# Fitting a minibinder to a protein phosphatase 2C

How does a small helical protein hold on to a surface that is part oily and part charged? This site on a protein phosphatase 2C from Actinomycetaceae mixes nonpolar and aromatic side chains with acidic and basic ones. A binder has to cover the former without leaving the latter stranded away from water or a partner. All the structures and outcomes here come from a structural model, so they are plausible predictions that no experiment has checked.

The target sequence is: MDSAIAEAVGPAGARLVIAHAARTDVGRRRVRNEDSWGAAFPAYFVADGMGGNDAGDIASRAVVDAVCGSLELGAFATPALLSEAVSRAAASVCALGAGHRAPGSTLTGVAFQEYRGKPCAAVFNIGDSRTYLLSEGSFEQISVDHSEVQELLDAGCVTDVEARALPRRNVITRALGAGMSGDVAADIFMVPVHCGDRWVICSDGLSGEVTDALIEMIVRHVTDREQATDELIAQALGAGGKDNVTVIIVDVVEASPEWGQPSSGDETVDNDATLSGPTHAGLPSVSAQEGPHAHGVEECHA

The starting binder, 77 residues long, is: MTAEELHERLDRLLEEGRFGIDVDVLSELVAELEEVAADLDPHDVEFMIMTYRSRMPPHDSPEIREIDERLARIEGR

Predicted starting complex, target first:
Amino acid sequence: MDSAIAEAVGPAGARLVIAHAARTDVGRRRVRNEDSWGAAFPAYFVADGMGGNDAGDIASRAVVDAVCGSLELGAFATPALLSEAVSRAAASVCALGAGHRAPGSTLTGVAFQEYRGKPCAAVFNIGDSRTYLLSEGSFEQISVDHSEVQELLDAGCVTDVEARALPRRNVITRALGAGMSGDVAADIFMVPVHCGDRWVICSDGLSGEVTDALIEMIVRHVTDREQATDELIAQALGAGGKDNVTVIIVDVVEASPEWGQPSSGDETVDNDATLSGPTHAGLPSVSAQEGPHAHGVEECHA
Amino acid sequence: MTAEELHERLDRLLEEGRFGIDVDVLSELVAELEEVAADLDPHDVEFMIMTYRSRMPPHDSPEIREIDERLARIEGR
């Protein structure tokens, strides 16, 4: 279990206090964990690696390294930096090899940004890993899967029940690398950030085993974020654990100013309050603040 | 269109949701940005470009490609 709190104030006065919990598990069937993840303000994200001969863990690590290397730790992201992060991730994975068996990875997550002093989230997605949001009583998948099944669902050709039974239900249509063009683009979804928002960022080891209704029930009713993370992992393992499973829960503990307020452009905060400093004191879980987990990092905090 | 009016329009767009925008409305939004971009903070221009790109319809068409090229020119290409 990795968990921390971050506080940030943007140059235009947006303020966020973000707490996360992250856990990964190899699952019950796999011998290697090819998932990688990053969880340090401004970005919280999962990369699900694919490819033969352990190439998937190299690919997902390359994604995490590229994203983390492109953003400034403890500072709000910008559109330019996020676009660069995705481009560098794509280039890094494509450089690992070409052809049908080329290494590849998904990428899904959230990067916190500021717009005229108001806190925003950029959700970015390539592949079938997922980013969900519980906000203002509503639970939704914000990302849209890049999968053949998703294309059939969008076209009205199948129901959700039929989709889960299709032989090709696991076929992705877009990824970083995996023989795809280095020009592949992430989907971006821009949303306001509200105090009390809860993000769930996961690999398909969760969403392939656990229904969205059960995910929602857990994240809505289990207030403790480490306990909610552990419960989601336990449900995926209990349902079969066929794949690597990674879950990040991100709670927006404080967010100011509120959206819909007439105070846009009223940036009175000259706060030099540090980008640093998980103020972790008194929280239920203690973690050393670690960089993104990559393959070969023996982070056994479970 | 003033810079402030464009900011207010973006605020409403974000508050109303994240669904795709009709291509004609999107083209109008881009035209408004082209008109006032020189008067905006570069960071706000980048944010608007990212937001407009996030609202493009999923299908490929000459109109969508033209919008993307216009955004790229504002971006400084």

At the outset, binder helix 1 runs past the target's Tyr115, Arg116, Lys118 and Trp259. The loop after it reaches Glu140 and Ile142, while helix 3 covers Pro79 and Met190. Residues numbered above 77 always belong to the target. Each mutant is made from, and compared with, the best design so far, called the parent.

## Helices 1 and 3

What happens when Asp44Leu takes a charge out of binder helix 3? Predicted binding is much weaker. Asp44 lies against the target's Tyr115, and with leucine there the model finds no reliable placement for the binder. A nonpolar side chain might seem a natural neighbour for an aromatic ring, but this spot may need something polar. The contact alone does not explain so large a loss.

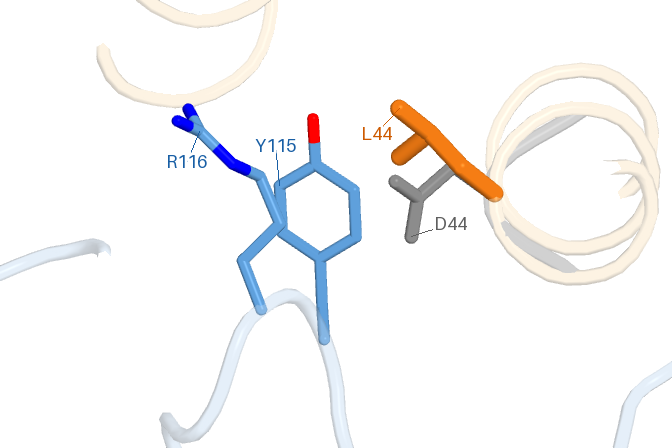
Asp44Leu, overlaid on the parent's pose near Tyr115 and Arg116, with the old side chain gray, the new one orange and target residues blue. Each close-up shows one of several predicted models, with close polar atoms joined by dashes; the text counts only contacts that most of the models share.

How does Ser54Phe/Arg55Leu, farther along helix 3, fare? It is a far poorer predicted binder. In the parent, Ser54 only grazes the target's strand from Ile188 to Met190, and Arg55 just reaches Met190. The mutant has no dependable bound arrangement. Phenylalanine may be too bulky, or the arginine may be missed, and the pair cannot tell us which.

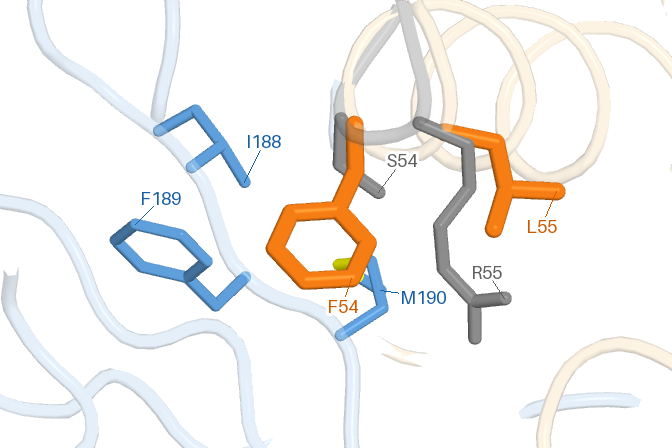
Ser54Phe/Arg55Leu, overlaid on the parent's pose beside Ile188, Phe189 and Met190.

What does an acid do in helix 1, as in His7Glu? It weakens predicted binding. His7 hydrogen-bonds to the target's Tyr115 and rests against both that residue and Arg116. Glu7 forms a salt bridge with Arg116 but lets go of Tyr115, the binder shifts, and Glu4 loses its own bridge to Arg116. The mutant seems merely to swap one ion pair for another while giving up the tyrosine.

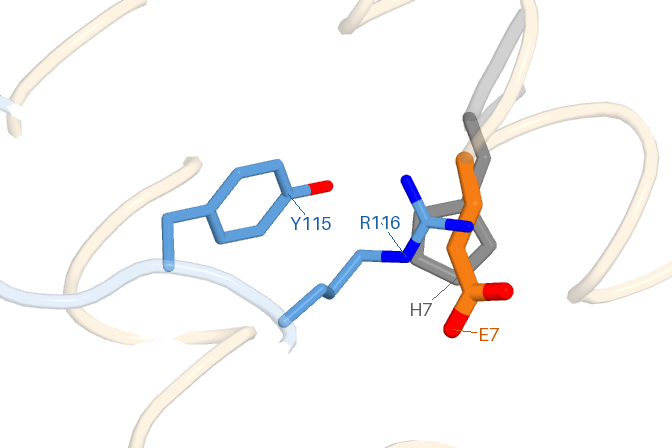
His7Glu with the target's Tyr115 and Arg116.

Does His43Asn, in helix 3, make a difference? Predicted binding is essentially unchanged. Histidine brushes the target's Thr78, and asparagine brushes Pro79 instead. Neither polar side chain engages the surface much, so there is probably little to gain or lose in the exchange. The parent stays.

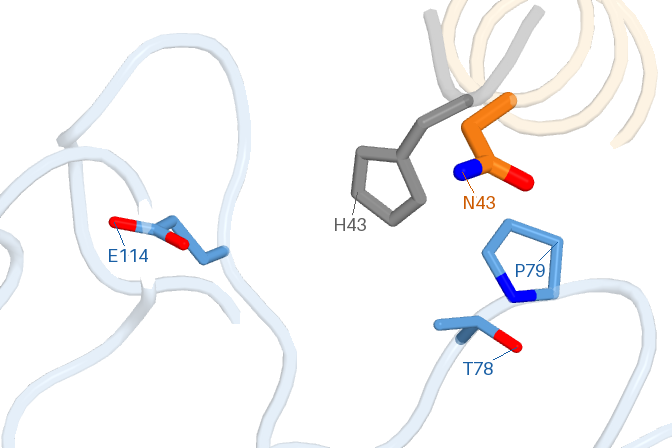
His43Asn near Thr78, Pro79 and Glu114.

And if Glu46Leu/Phe47Glu moves the acid one place along helix 3? Predicted binding becomes far weaker. In the parent, Glu46 touches the target's Pro79, while Phe47 nestles among Pro79, Tyr115, Cys120 and Met190. The model cannot dock the mutant convincingly. Burying a carboxylate in that largely nonpolar cluster should be costly, though both mutations may contribute.

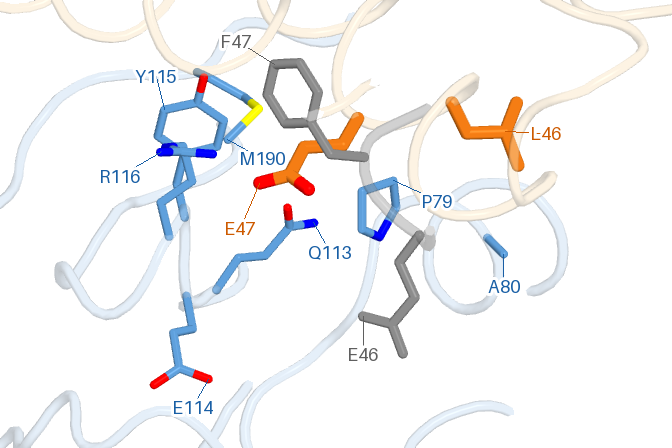
Glu46Leu/Phe47Glu with target residues including Pro79, Ala80, Tyr115 and Met190.

## The loop and the ends of helix 1

What comes of Phe19Arg, in the loop after helix 1? This mutant is a better predicted binder and becomes the parent. Phe19 has no lasting contact with the target, whereas Arg19 hydrogen-bonds to the backbone of Ile142 and lies along Val144 and Phe189. Arginine suits such an edge, since its carbon chain can cover nonpolar groups while its tip donates hydrogen bonds.

The binder also moves. Its Arg55 now meets Phe189 and bonds to the backbone of Met190, while its Arg18 leaves Glu140, Ile142 and Val191. The gain probably reflects this whole rearrangement.

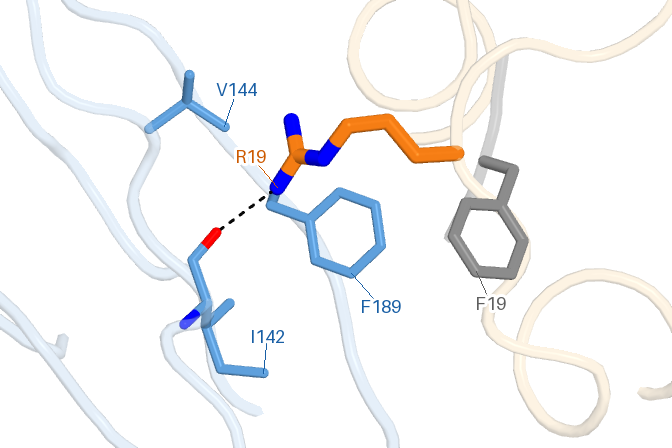
Phe19Arg with Ile142, Val144 and Phe189.

What about Glu16Arg, at the end of helix 1? Here predicted binding is weaker. Glu16 makes no consistent target contact, and Arg16 only skims Thr274, but the binder settles differently. Arg18 returns to Glu140, Ile142 and Val191, while Arg19 loses Ile142 and Phe189, and Asp11 comes away from Trp259. The effect appears indirect, perhaps because the charge reversal disturbs the nearby loop.

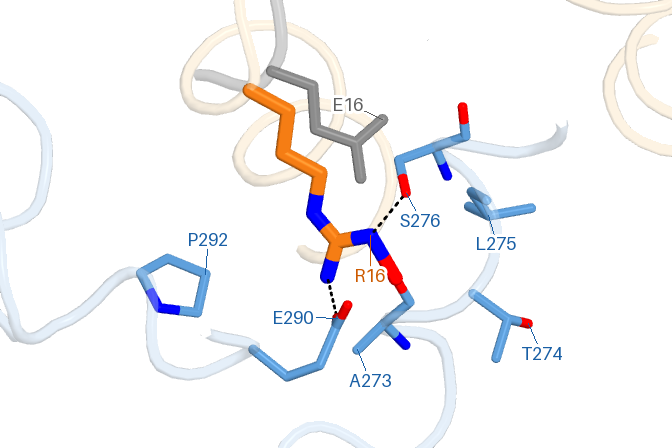
Glu16Arg near Thr274 and its neighbours, with the parent overlaid on the mutant's pose.

How does the other end of the helix respond to Glu4Arg? The mutant is about as good a predicted binder as its parent, which is retained. Glu4's salt bridge with the target's Arg116 disappears, and Arg4 makes only glancing contact with Asp266. Ion pairs open to water often contribute little, which may be why this one can be spared.

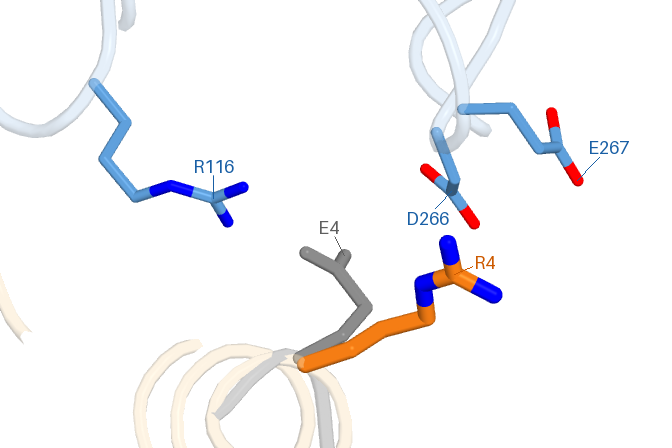
Glu4Arg with Arg116, Asp266 and Glu267.

## Facing Phe189, Tyr115 and Pro79

What does Ser54Val do on its own in helix 3? It makes a much poorer predicted binder. Ser54 now sits against the target's Phe189, and with valine the binding position becomes uncertain. Valine is only modestly larger, but it branches close to the backbone and has no hydroxyl. Together with the earlier mutant carrying Phe54, this suggests a need for a small or polar residue.

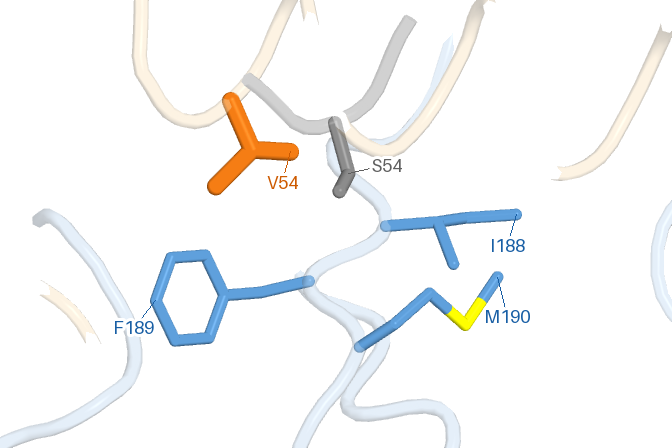
Ser54Val beside Ile188, Phe189 and Met190.

What follows from Leu10Trp, in the middle of helix 1? Predicted binding is much weaker. Tryptophan touches the target's Tyr115, as leucine does, but the surrounding fit changes. His7 no longer rests on Tyr115, Phe47 trades Cys120 for Gln113 and Glu114, and Leu14 picks up Val191. The large ring probably crowds its neighbours, and the added contacts do not compensate.

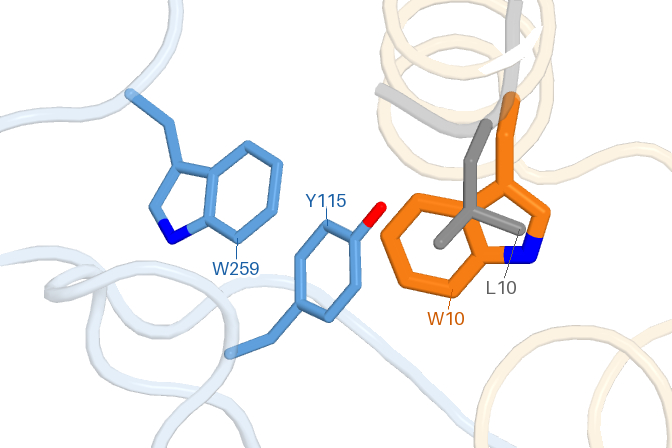
Leu10Trp with Tyr115 and Trp259.

How does Glu46Leu behave when Phe47 is left in place? It is a poorer predicted binder. Leu46 keeps the contact with the target's Pro79 and adds Ala80, so the contacts offer no clear reason. Glutamate may simply suit a partly exposed position better. The loss is milder than with Glu46Leu/Phe47Glu, which points to an additional cost from Phe47Glu, although the two mutants have different parents.

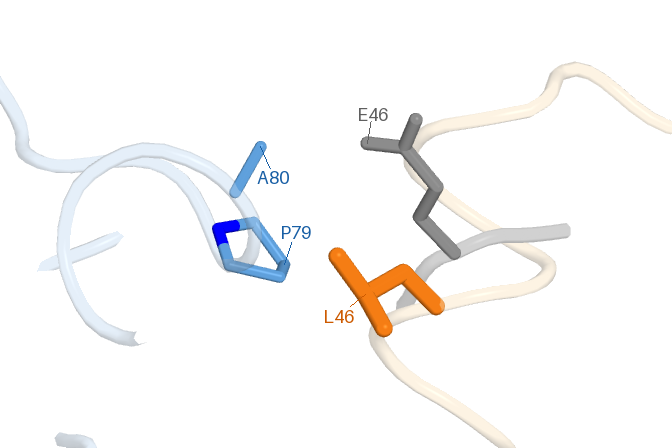
Glu46Leu beside Pro79 and Ala80.

Returning to helix 1, what is the effect of Leu10Val? Predicted binding stays about level, and the parent is kept. Valine still reaches the target's Tyr115. The binder shifts so that Arg18 regains Glu140, Ile142 and Val191, while Arg19 loses Ile142 and Phe189, and Ser54 also leaves Phe189. These exchanges seem to balance, and position 10 apparently accepts a smaller aliphatic side chain.

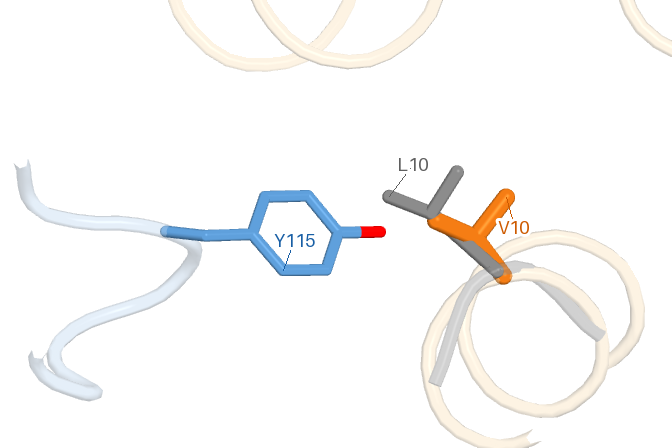
Leu10Val next to Tyr115, with the parent overlaid on the mutant's pose.

## Around Trp259, Glu140 and Tyr115

Where does Glu4Asp/Leu14Lys, with both mutations in helix 1, lead? It gives far weaker predicted binding. In the parent, Glu4 pairs with the target's Arg116, and Leu14 lies against Met190 and Trp259. No trustworthy complex emerges for the mutant. Since position 4 tolerates even a charge reversal, the likelier cause is lysine's charge between two nonpolar side chains, though Leu14Lys is not tested alone.

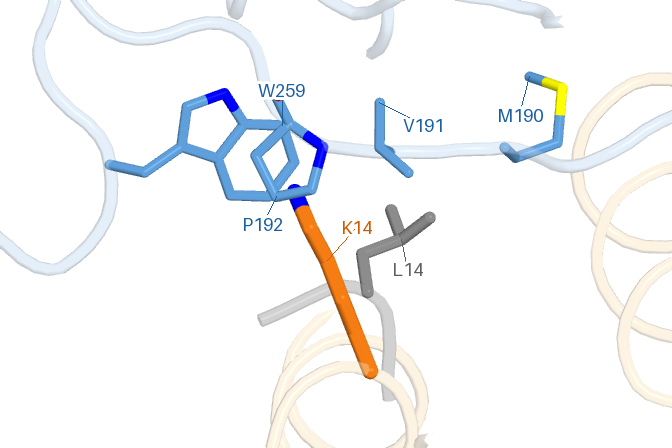
The Leu14Lys mutation, overlaid on the parent's pose among Met190, Val191, Pro192 and Trp259.

What if both helices change at once, with Asp11Glu/His43Tyr? Predicted binding is stronger, and this mutant is the new parent. Asp11 pairs with the target's Lys118 and touches Trp259. Glu11, one carbon longer, keeps both contacts, reaches Tyr115 and adds a salt bridge to Arg116.

Meanwhile, His43 has no stable contact, whereas Tyr43 covers Thr78 and Pro79 and hydrogen-bonds to the backbone of Glu114. Binder His7 stops leaning on Tyr115. Extra reach plausibly helps at both mutated positions, but the credit cannot be divided between them.

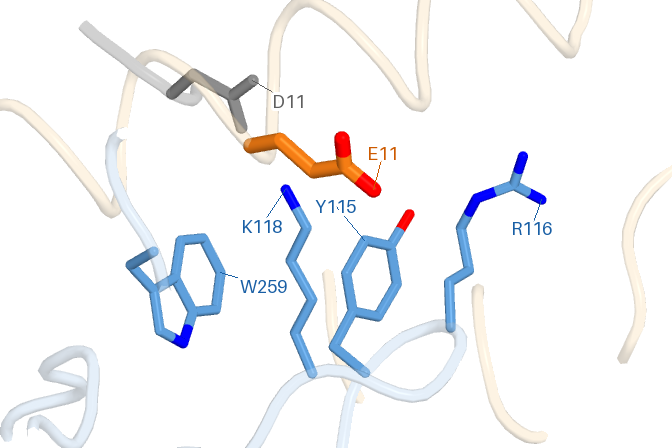
The Asp11Glu mutation with Tyr115, Arg116, Lys118 and Trp259.

How does the loop take Arg18Tyr? The result is a better predicted binder, which takes over as the parent. By now Arg18 makes only a faint contact with the target's Gly282. Tyr18 hydrogen-bonds to Glu140 and sets its ring against Ile142, Phe189 and Val191. Tyrosine seems well matched to a nonpolar patch with an acid at its rim.

Helix 3 adjusts as well. Met50 gains Leu82, Ser54 moves from Phe189 to Ile188, and Arg55 gives up its bond to the backbone of Met190.

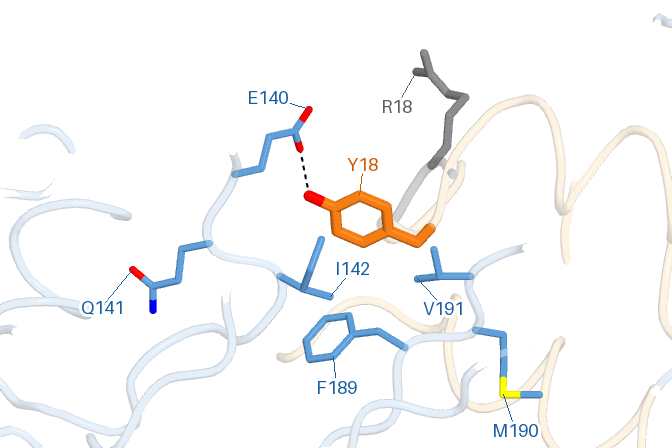
Arg18Tyr with Glu140, Ile142, Phe189 and Val191, the parent being overlaid on the mutant's pose.

What does Leu10Pro do within helix 1? It makes predicted binding weaker. Proline still touches the target's Tyr115, but the binder shifts. His7 loses its hydrogen bonds to Tyr115 and Arg116, bonding to Tyr115 through its backbone instead. Glu15 loses its bond to the backbone of Gly260, while Leu14 gains Val191. Because valine is tolerated here, small size is an unlikely explanation. Proline lacks the backbone NH that a helix needs and probably distorts it.

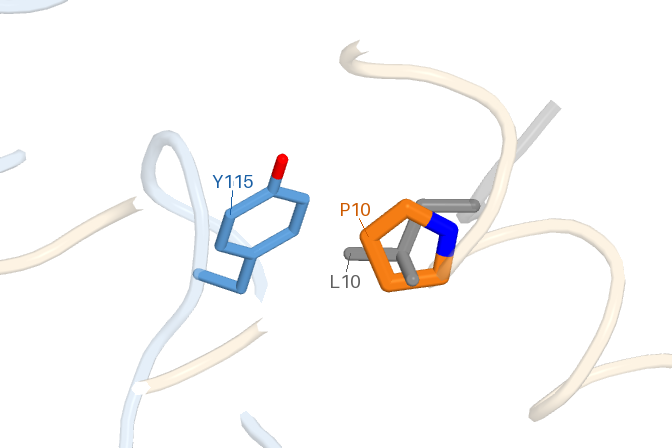
Leu10Pro beside Tyr115.

## The whole interface

The best design carries Asp11Glu/Arg18Tyr/Phe19Arg/His43Tyr. It is a far better predicted binder than the starting design, and the model places it with confidence.

Its sequence is: MTAEELHERLERLLEEGYRGIDVDVLSELVAELEEVAADLDPYDVEFMIMTYRSRMPPHDSPEIREIDERLARIEGR

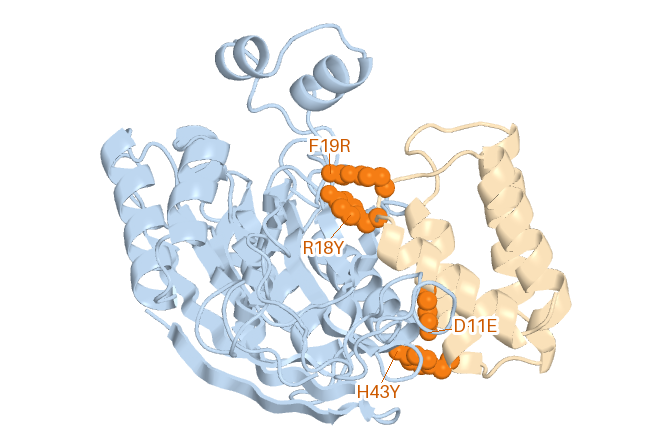
The whole final complex, with the target pale blue, the binder pale orange and the side chains that differ from the start as orange spheres.

What does this target want from a binder? The predictions favor a nonpolar centre, with binder Phe47 and Met50 over the target's Pro79 and Met190, and Leu14 against Met190 and Trp259. Around the target's Tyr115, they favor His7, Asp44 and a medium-sized aliphatic residue, leucine or valine, at position 10.

At the edges, they favor side chains that combine reach with a polar tip. Tyr18 spans Glu140 and the adjacent nonpolar patch, and Arg19 bonds to the backbone of Gln141 and Ile142. Glu11 by Lys118 and Tyr43 by Thr78 and Pro79 are supported as a pair. Glu15 adds a hydrogen bond to the backbone of Gly260, while Glu4's salt bridge appears optional.

The predictions argue against tryptophan or proline at position 10, glutamate at 7, arginine at 16 and, less directly, charges at 14 or 47. They also favor leaving Asp44, Glu46 and Ser54 in place, since every mutant that makes one of them nonpolar is a poorer predicted binder.